# Mutating a nanobody against a DUF2383 domain-containing protein

Target, a DUF2383 domain-containing protein from Pelagicoccus: MKTTEINQTPVDICNQLLRGELSAVETYGKAIEKFAREPEATVFIQIRDLHERSVEQLRSQVELMSGVPSDSSGSWGMLVNAVQATANVMGKGSALEVLKRGEVYGMRDYEEALGKSDLDEASSKLIRDVLLPRCRENIVALDQLDDS

Starting nanobody: QVQLVESGGGLVQAGGSLRLSCAASGRTDDIFYMGWFRQAPGKEREFVAAILVMLEAPYYADSVKGRFTISRDNAKNTVYLQMNSLKPEDTAVYYCAALLSDGTFSTKSSAWSYWGQGTQVTVSS

The predicted pose of the binder on its target:
Amino acid sequence: MKTTEINQTPVDICNQLLRGELSAVETYGKAIEKFAREPEATVFIQIRDLHERSVEQLRSQVELMSGVPSDSSGSWGMLVNAVQATANVMGKGSALEVLKRGEVYGMRDYEEALGKSDLDEASSKLIRDVLLPRCRENIVALDQLDDS
Amino acid sequence: QVQLVESGGGLVQAGGSLRLSCAASGRTDDIFYMGWFRQAPGKEREFVAAILVMLEAPYYADSVKGRFTISRDNAKNTVYLQMNSLKPEDTAVYYCAALLSDGTFSTKSSAWSYWGQGTQVTVSS
Repeated sequence: MKTTEINQTPVDICNQLLRGELSAVETYGKAIEKFAREPEATVFIQIRDLHERSVEQLRSQVELMSGVPSDSSGSWGMLVNAVQATANVMGKGSALEVLKRGEVYGMRDYEEALGKSDLDEASSKLIRDVLLPRCRENIVALDQLDDS
Repeated sequence: QVQLVESGGGLVQAGGSLRLSCAASGRTDDIFYMGWFRQAPGKEREFVAAILVMLEAPYYADSVKGRFTISRDNAKNTVYLQMNSLKPEDTAVYYCAALLSDGTFSTKSSAWSYWGQGTQVTVSS
């Protein structure tokens, strides 16, 4: 519920998570471009598709709460270019580490949101049952790229 | 304006360890990367390690990978460089540096916005 003061409402919590997911979609888009000729690109496409699904689910949840879904990654936007810059300067292995750490950061954001007393049950269920497990799956997928 | 203060340098035997610290103060909200460069006498300042602050993702020069570890204490705006298995070739003045959110990651020192005064590390054989 939205308030007239700066407080963390369920809408605010979900919009913060949505901005992170929008950043992830943009980030994997850049990674796909950078690694278009590499076998990793197939995995990045799959992960981006999952992040796009998470975006839609968070947008829908914000709308169900009568909020306005965020359209942009906000301050997360500065990370979008970090993967490409890392790949250019330090190589693919370092870029993969940045991607994995980004997923871990997102997973921690979901875990933190579940600990907030202000979060409504429907949003909690979406995060617990769908979004957080998806983050774990993405981390596993990135770990398997390190094995090849 | 950002101020960086290094500490932890000193004299150590080859094979030994040192831990460097870099405390950031001032307007630290815009720091995107913190890192370490080093300069031996008569040589150019060279990249050692960096950390992408938000994600705590580490970067290492090939010459230190596996021996040095960079880490961050979020509560203190402090970055650490744990240096193990030190070699005489590691002898240098070590500088902490910060790269702001409007910059692009680079191993070139000219790309970095703020610098500490440096701390001497001397590794004897």

The site lay on target helices and was largely hydrophobic. In the starting model, the binder's CDR2 covered target W76, L79, R101, G102 and Y105 and also reached T86 and M90. CDR1 met target M78 and L79, CDR3 met M78, V89 and M90, and framework residue F47 touched M90.

No binder was made or assayed, so every structure and binding effect here is a prediction. Residues are numbered sequentially along each chain, without an antibody numbering scheme. Each candidate carried one binder mutation and was compared with the working design, the best sequence up to that point.

## 1. L55I

L55I made the modelled interaction much weaker. The CDR2 leucine had rested against target L79, R101, G102 and Y105, whereas the variant could not be placed reliably. Isoleucine is equally hydrophobic but branches closer to the backbone, which suggests that shape mattered here.

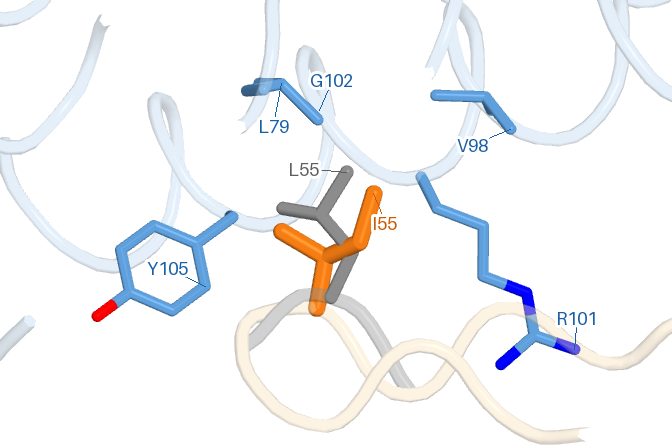
L55I beside target L79, R101, G102 and Y105, with the old side chain gray, the new one orange and target residues blue. Here and below, any dashes link polar atoms that lie close in one sampled model; the text counts only contacts that most of the models share.

## 2. F105P

F105P was expected to hurt binding severely. The CDR3 phenylalanine had covered target V89 and M90, and no dependable binding mode emerged without it. Proline offers much less hydrophobic surface and restricts the backbone; either could have contributed.

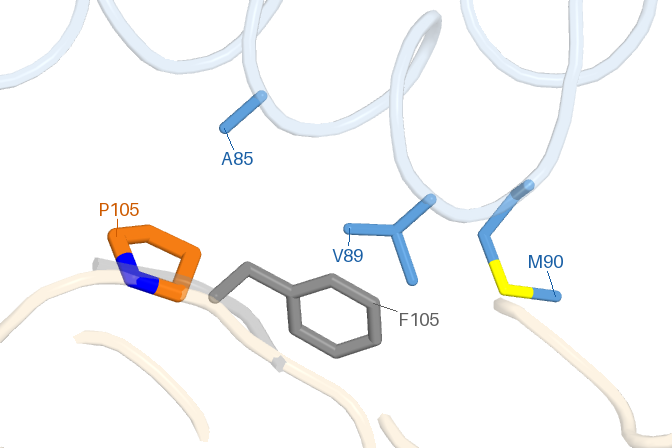
F105P laid onto the earlier design's pose, near target A85, V89 and M90.

## 3. L55E

With L55E, the modelled interaction weakened sharply and the binder's position became uncertain. Glutamate can pair with arginine, but the leucine had lain against target L79, G102 and Y105 as well as R101. Partly burying a charge there probably cost more than any pairing could return.

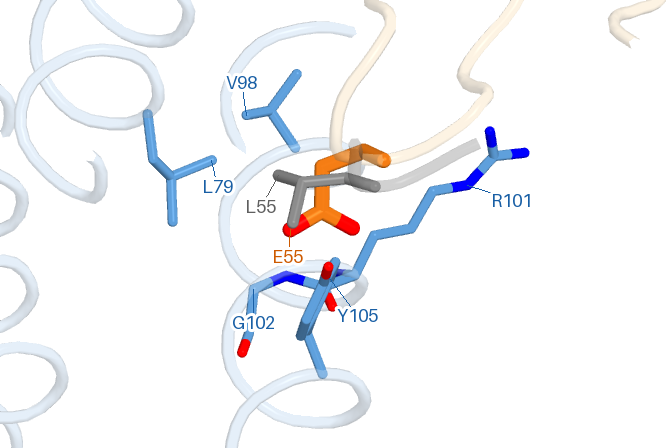
L55E with target L79, V98, R101, G102 and Y105.

## 4. F105I

F105I also weakened the modelled interaction greatly, leaving no trustworthy complex. Isoleucine kept the position nonpolar, but its short, branched side chain may have been unable to span target V89 and M90 as the ring had.

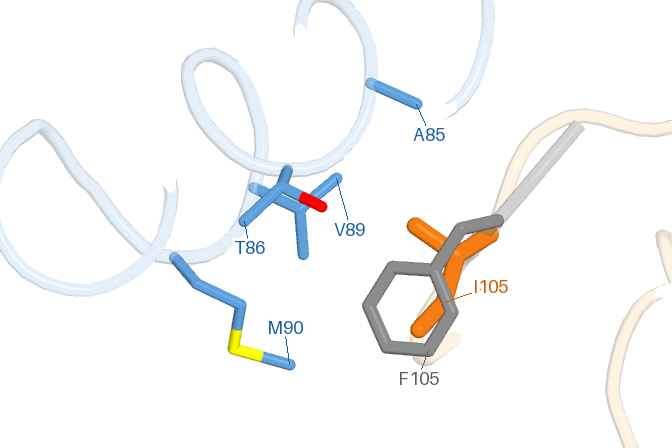
F105I with target A85, T86, V89 and M90.

## 5. T107S

T107S was expected to hurt considerably. The CDR3 threonine had sat against target V89, and the serine variant found no convincing arrangement. Serine keeps the hydroxyl but lacks the methyl group, which may have supported the contact with valine or the shape of the loop.

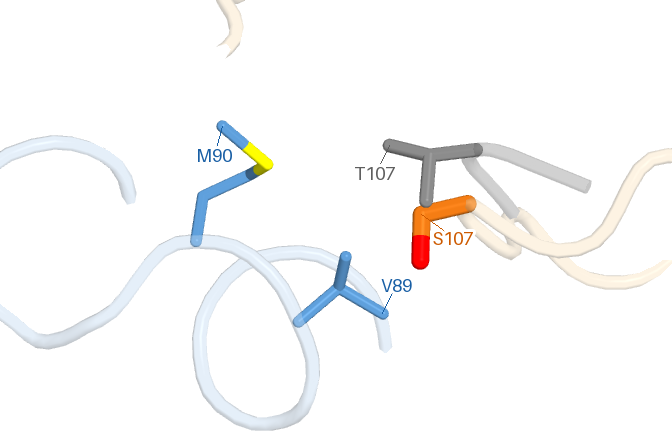
T107S near target V89 and M90.

## 6. T107G

T107G produced a far weaker modelled interaction, again without a reliable placement. Glycine removed the side chain that had met target V89 and allowed more backbone freedom. Together with the serine result, this pointed to a role for threonine's branched shape.

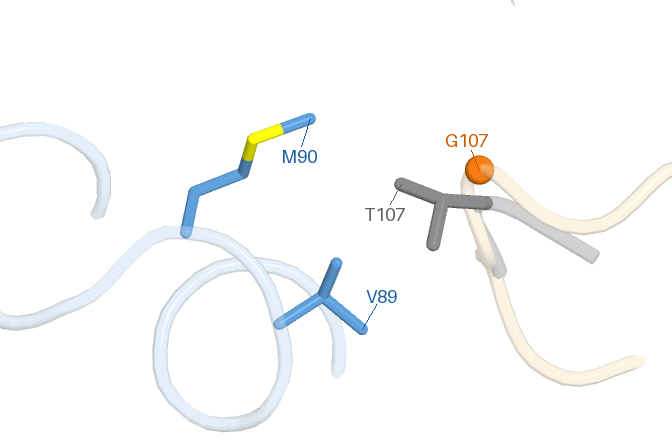
T107G near target V89 and M90.

## 7. F105L

After F105L, the modelled interaction was weaker. Leucine still touched target V89 but no longer reached M90, and binder T107 lost its own contact with V89. Leucine appeared to replace the ring only in part, although it preserved a defined complex where proline and isoleucine had not.

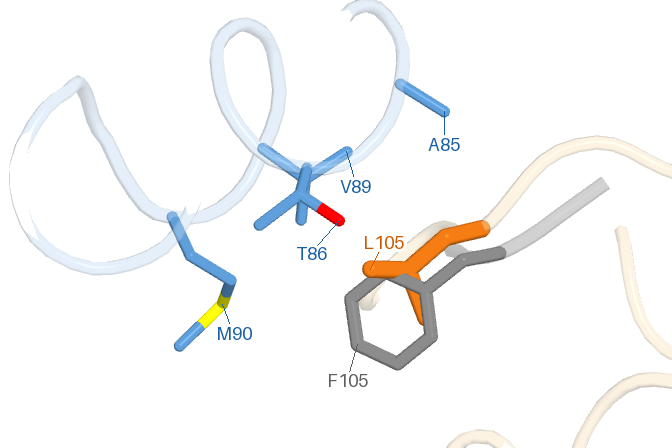
F105L with target A85, T86, V89 and M90.

## 8. L52W

L52W was expected to hurt binding badly. The CDR2 leucine had contacted target L79, while the tryptophan variant had no well-defined position on the target. The much larger indole may have crowded the space between loop and helix.

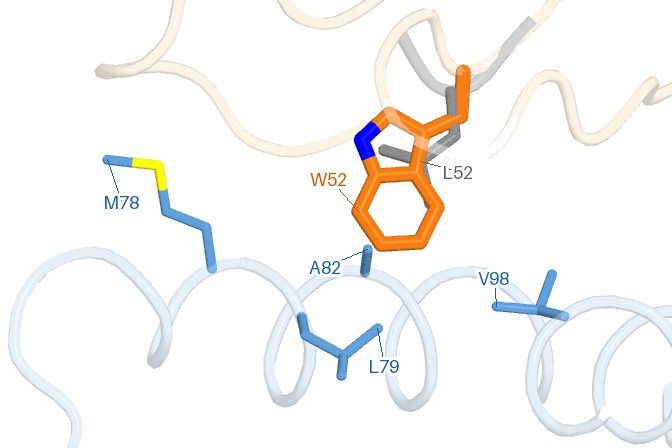
L52W with target M78, L79, A82 and V98.

## 9. S113D

S113D left the modelled interaction essentially unchanged. Neither serine nor aspartate made a consistent target contact from this CDR3 position, which probably explains why the added charge mattered little. The mutation was not kept, and the starting sequence remained the working design.

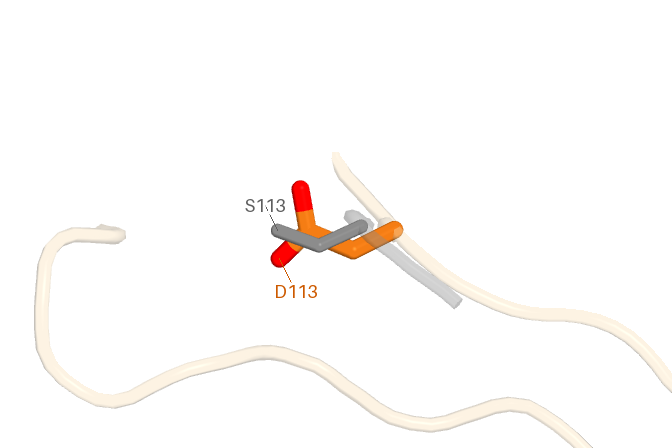
S113D, with no target residue close enough to be drawn.

## 10. F32R

F32R made the modelled interaction far weaker. The CDR1 phenylalanine had lain on target M78 and L79, and the arginine variant could not be positioned with confidence. A long, positively charged side chain may have been a poor fit beside these nonpolar residues.

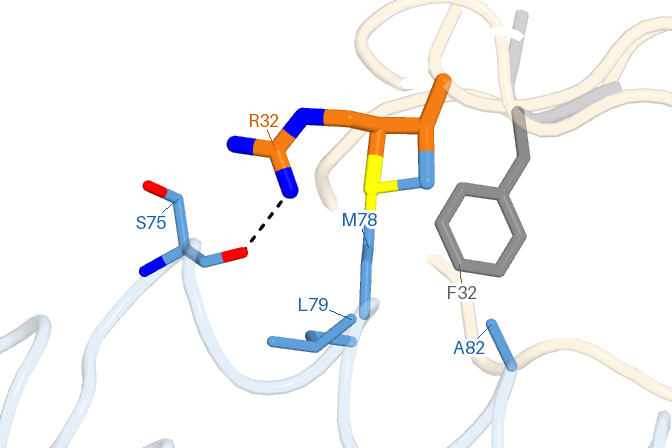
F32R with target S75, M78, L79 and A82.

## 11. S101L

S101L was expected to hurt substantially. Binder S101, in CDR3, had touched target M78, but the variant yielded no credible complex. Although leucine suits methionine chemically, there may have been too little room for it, or the loop may have depended on a small polar residue.

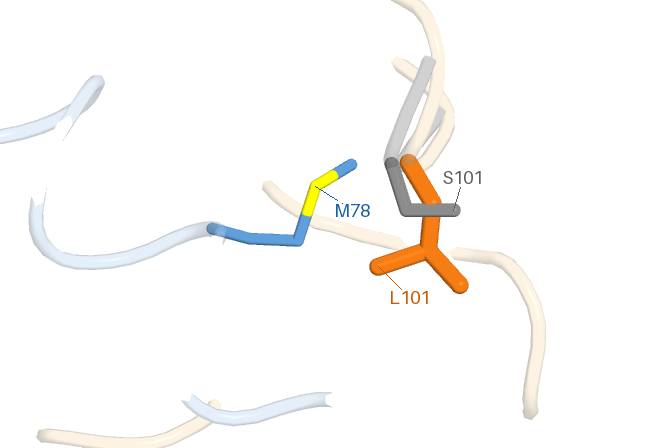
S101L beside target M78.

## 12. Y59V

Y59V greatly weakened the modelled interaction. The CDR2 tyrosine had hydrogen-bonded to target T86 and lain against T86 and M90; valine retained only the M90 contact. Elsewhere, binder Y33 formed a hydrogen bond to T86, and binder F32 exchanged target L79 for A82. These shifts apparently did not compensate for losing the tyrosine's reach and hydroxyl.

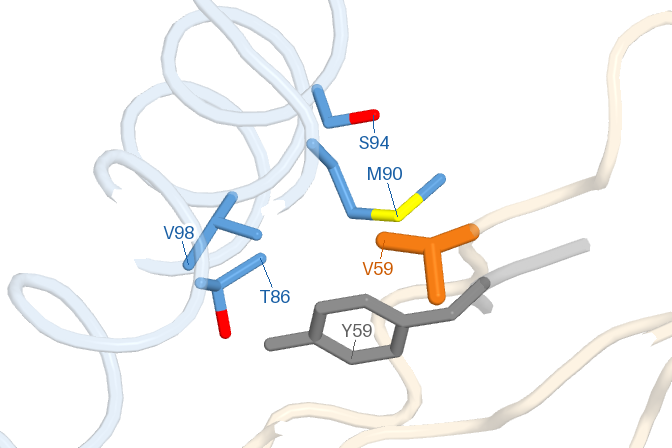
Y59V with target T86, M90, S94 and V98.

## 13. F105Y

F105Y was expected to hurt heavily, and the binder's placement became unreliable. The mutation only added a hydroxyl to the ring that had covered target V89 and M90. That group may have clashed or lacked a polar partner, so an aromatic ring alone did not seem sufficient.

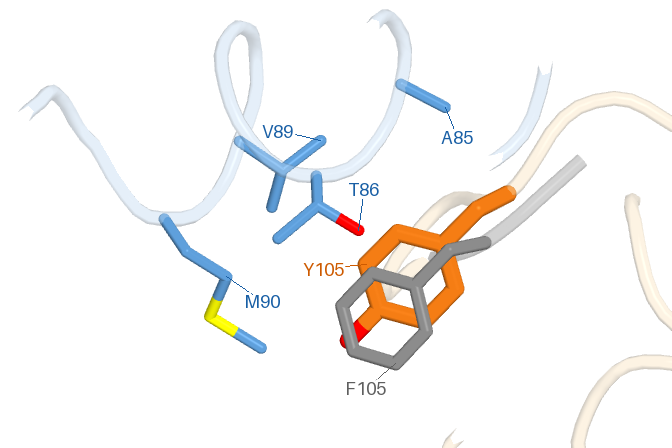
F105Y with target A85, T86, V89 and M90.

## 14. F32D

F32D made the modelled interaction stronger. Aspartate kept the contact with target M78 but gave up L79, and binder L52 also lost contact with L79. These losses did not explain the gain, and no new salt bridge or hydrogen bond appeared. Given the arginine result, short length or negative charge may have suited the position. F32D entered the working design.

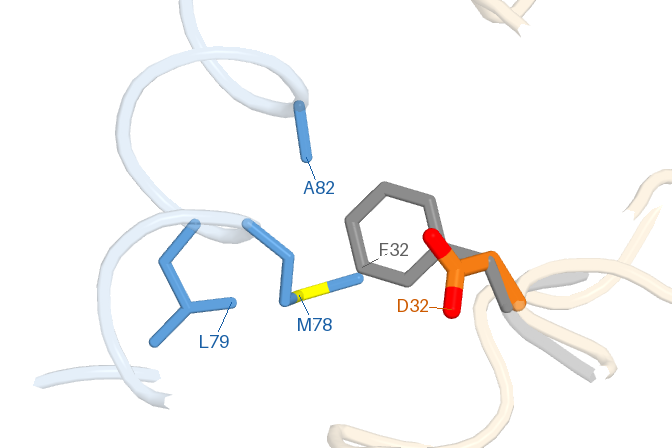
F32D with target M78, L79 and A82.

## 15. S106Y

S106Y, added to the F32D design, was expected to hurt markedly. The CDR3 serine had only grazed target V89, yet the variant had no dependable binding mode. A bulky ring between binder F105 and T107 may have disturbed their fit against the target.

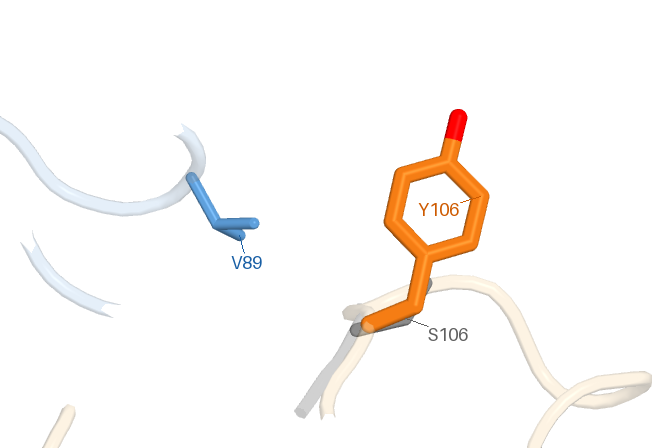
S106Y laid onto the earlier design's pose, near target V89.

## 16. S106N

With S106N, the modelled interaction became stronger. Like serine, asparagine only brushed target V89, so the contacts did not account for the improvement. A compact polar side chain may have supported the loop's conformation without the bulk of tyrosine. The mutation was kept alongside F32D.

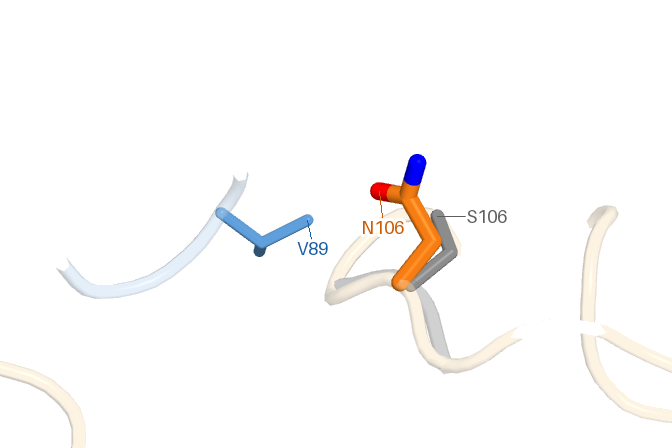
S106N beside target V89.

## The final design

The best design combined F32D and S106N: QVQLVESGGGLVQAGGSLRLSCAASGRTDDIDYMGWFRQAPGKEREFVAAILVMLEAPYYADSVKGRFTISRDNAKNTVYLQMNSLKPEDTAVYYCAALLSDGTFNTKSSAWSYWGQGTQVTVSS

Its modelled interaction was much stronger than that of the starting nanobody, and its interface was predicted with confidence. Both retained mutations placed compact polar side chains at lightly contacting positions, while the main hydrophobic residues of CDR2 and CDR3 were unchanged.

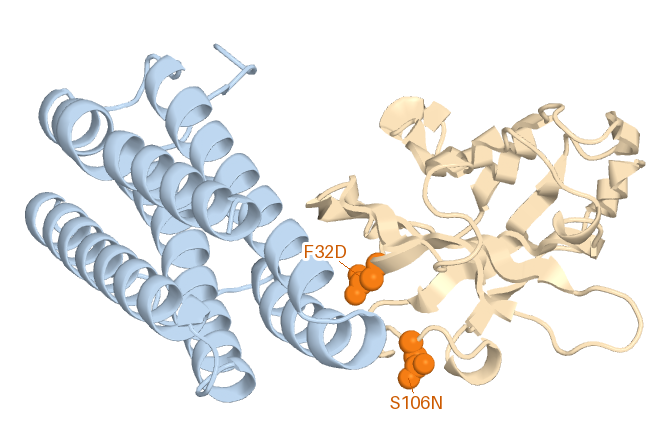
The final complex, with the target pale blue, the binder pale orange and the side chains of D32 and N106 as orange spheres.

## What this target wants from a binder

The predictions favored closely fitted nonpolar contacts on two patches. On the first, binder L55 lay against target L79, R101, G102 and Y105, and leucine was preferred to both isoleucine and glutamate. Binder M54 covered target W76, M78, L79 and Y105, and the backbone of binder E56 hydrogen-bonded to target R101, though neither position was varied.

On the second patch, the predictions favored phenylalanine at binder position 105 over target V89 and M90, threonine at 107 against V89, and tyrosine at 59 to reach M90 and hydrogen-bond to T86. Around these anchors they favored aspartate at binder position 32 and asparagine at 106.

The changes predicted to hurt were added bulk at binder positions 52, 101 and 106, arginine at 32, and trimming of 59 or 107. Even conservative replacements such as L55I, F105Y and T107S were strongly disfavored, suggesting that the anchors needed the right shape as well as the right chemistry.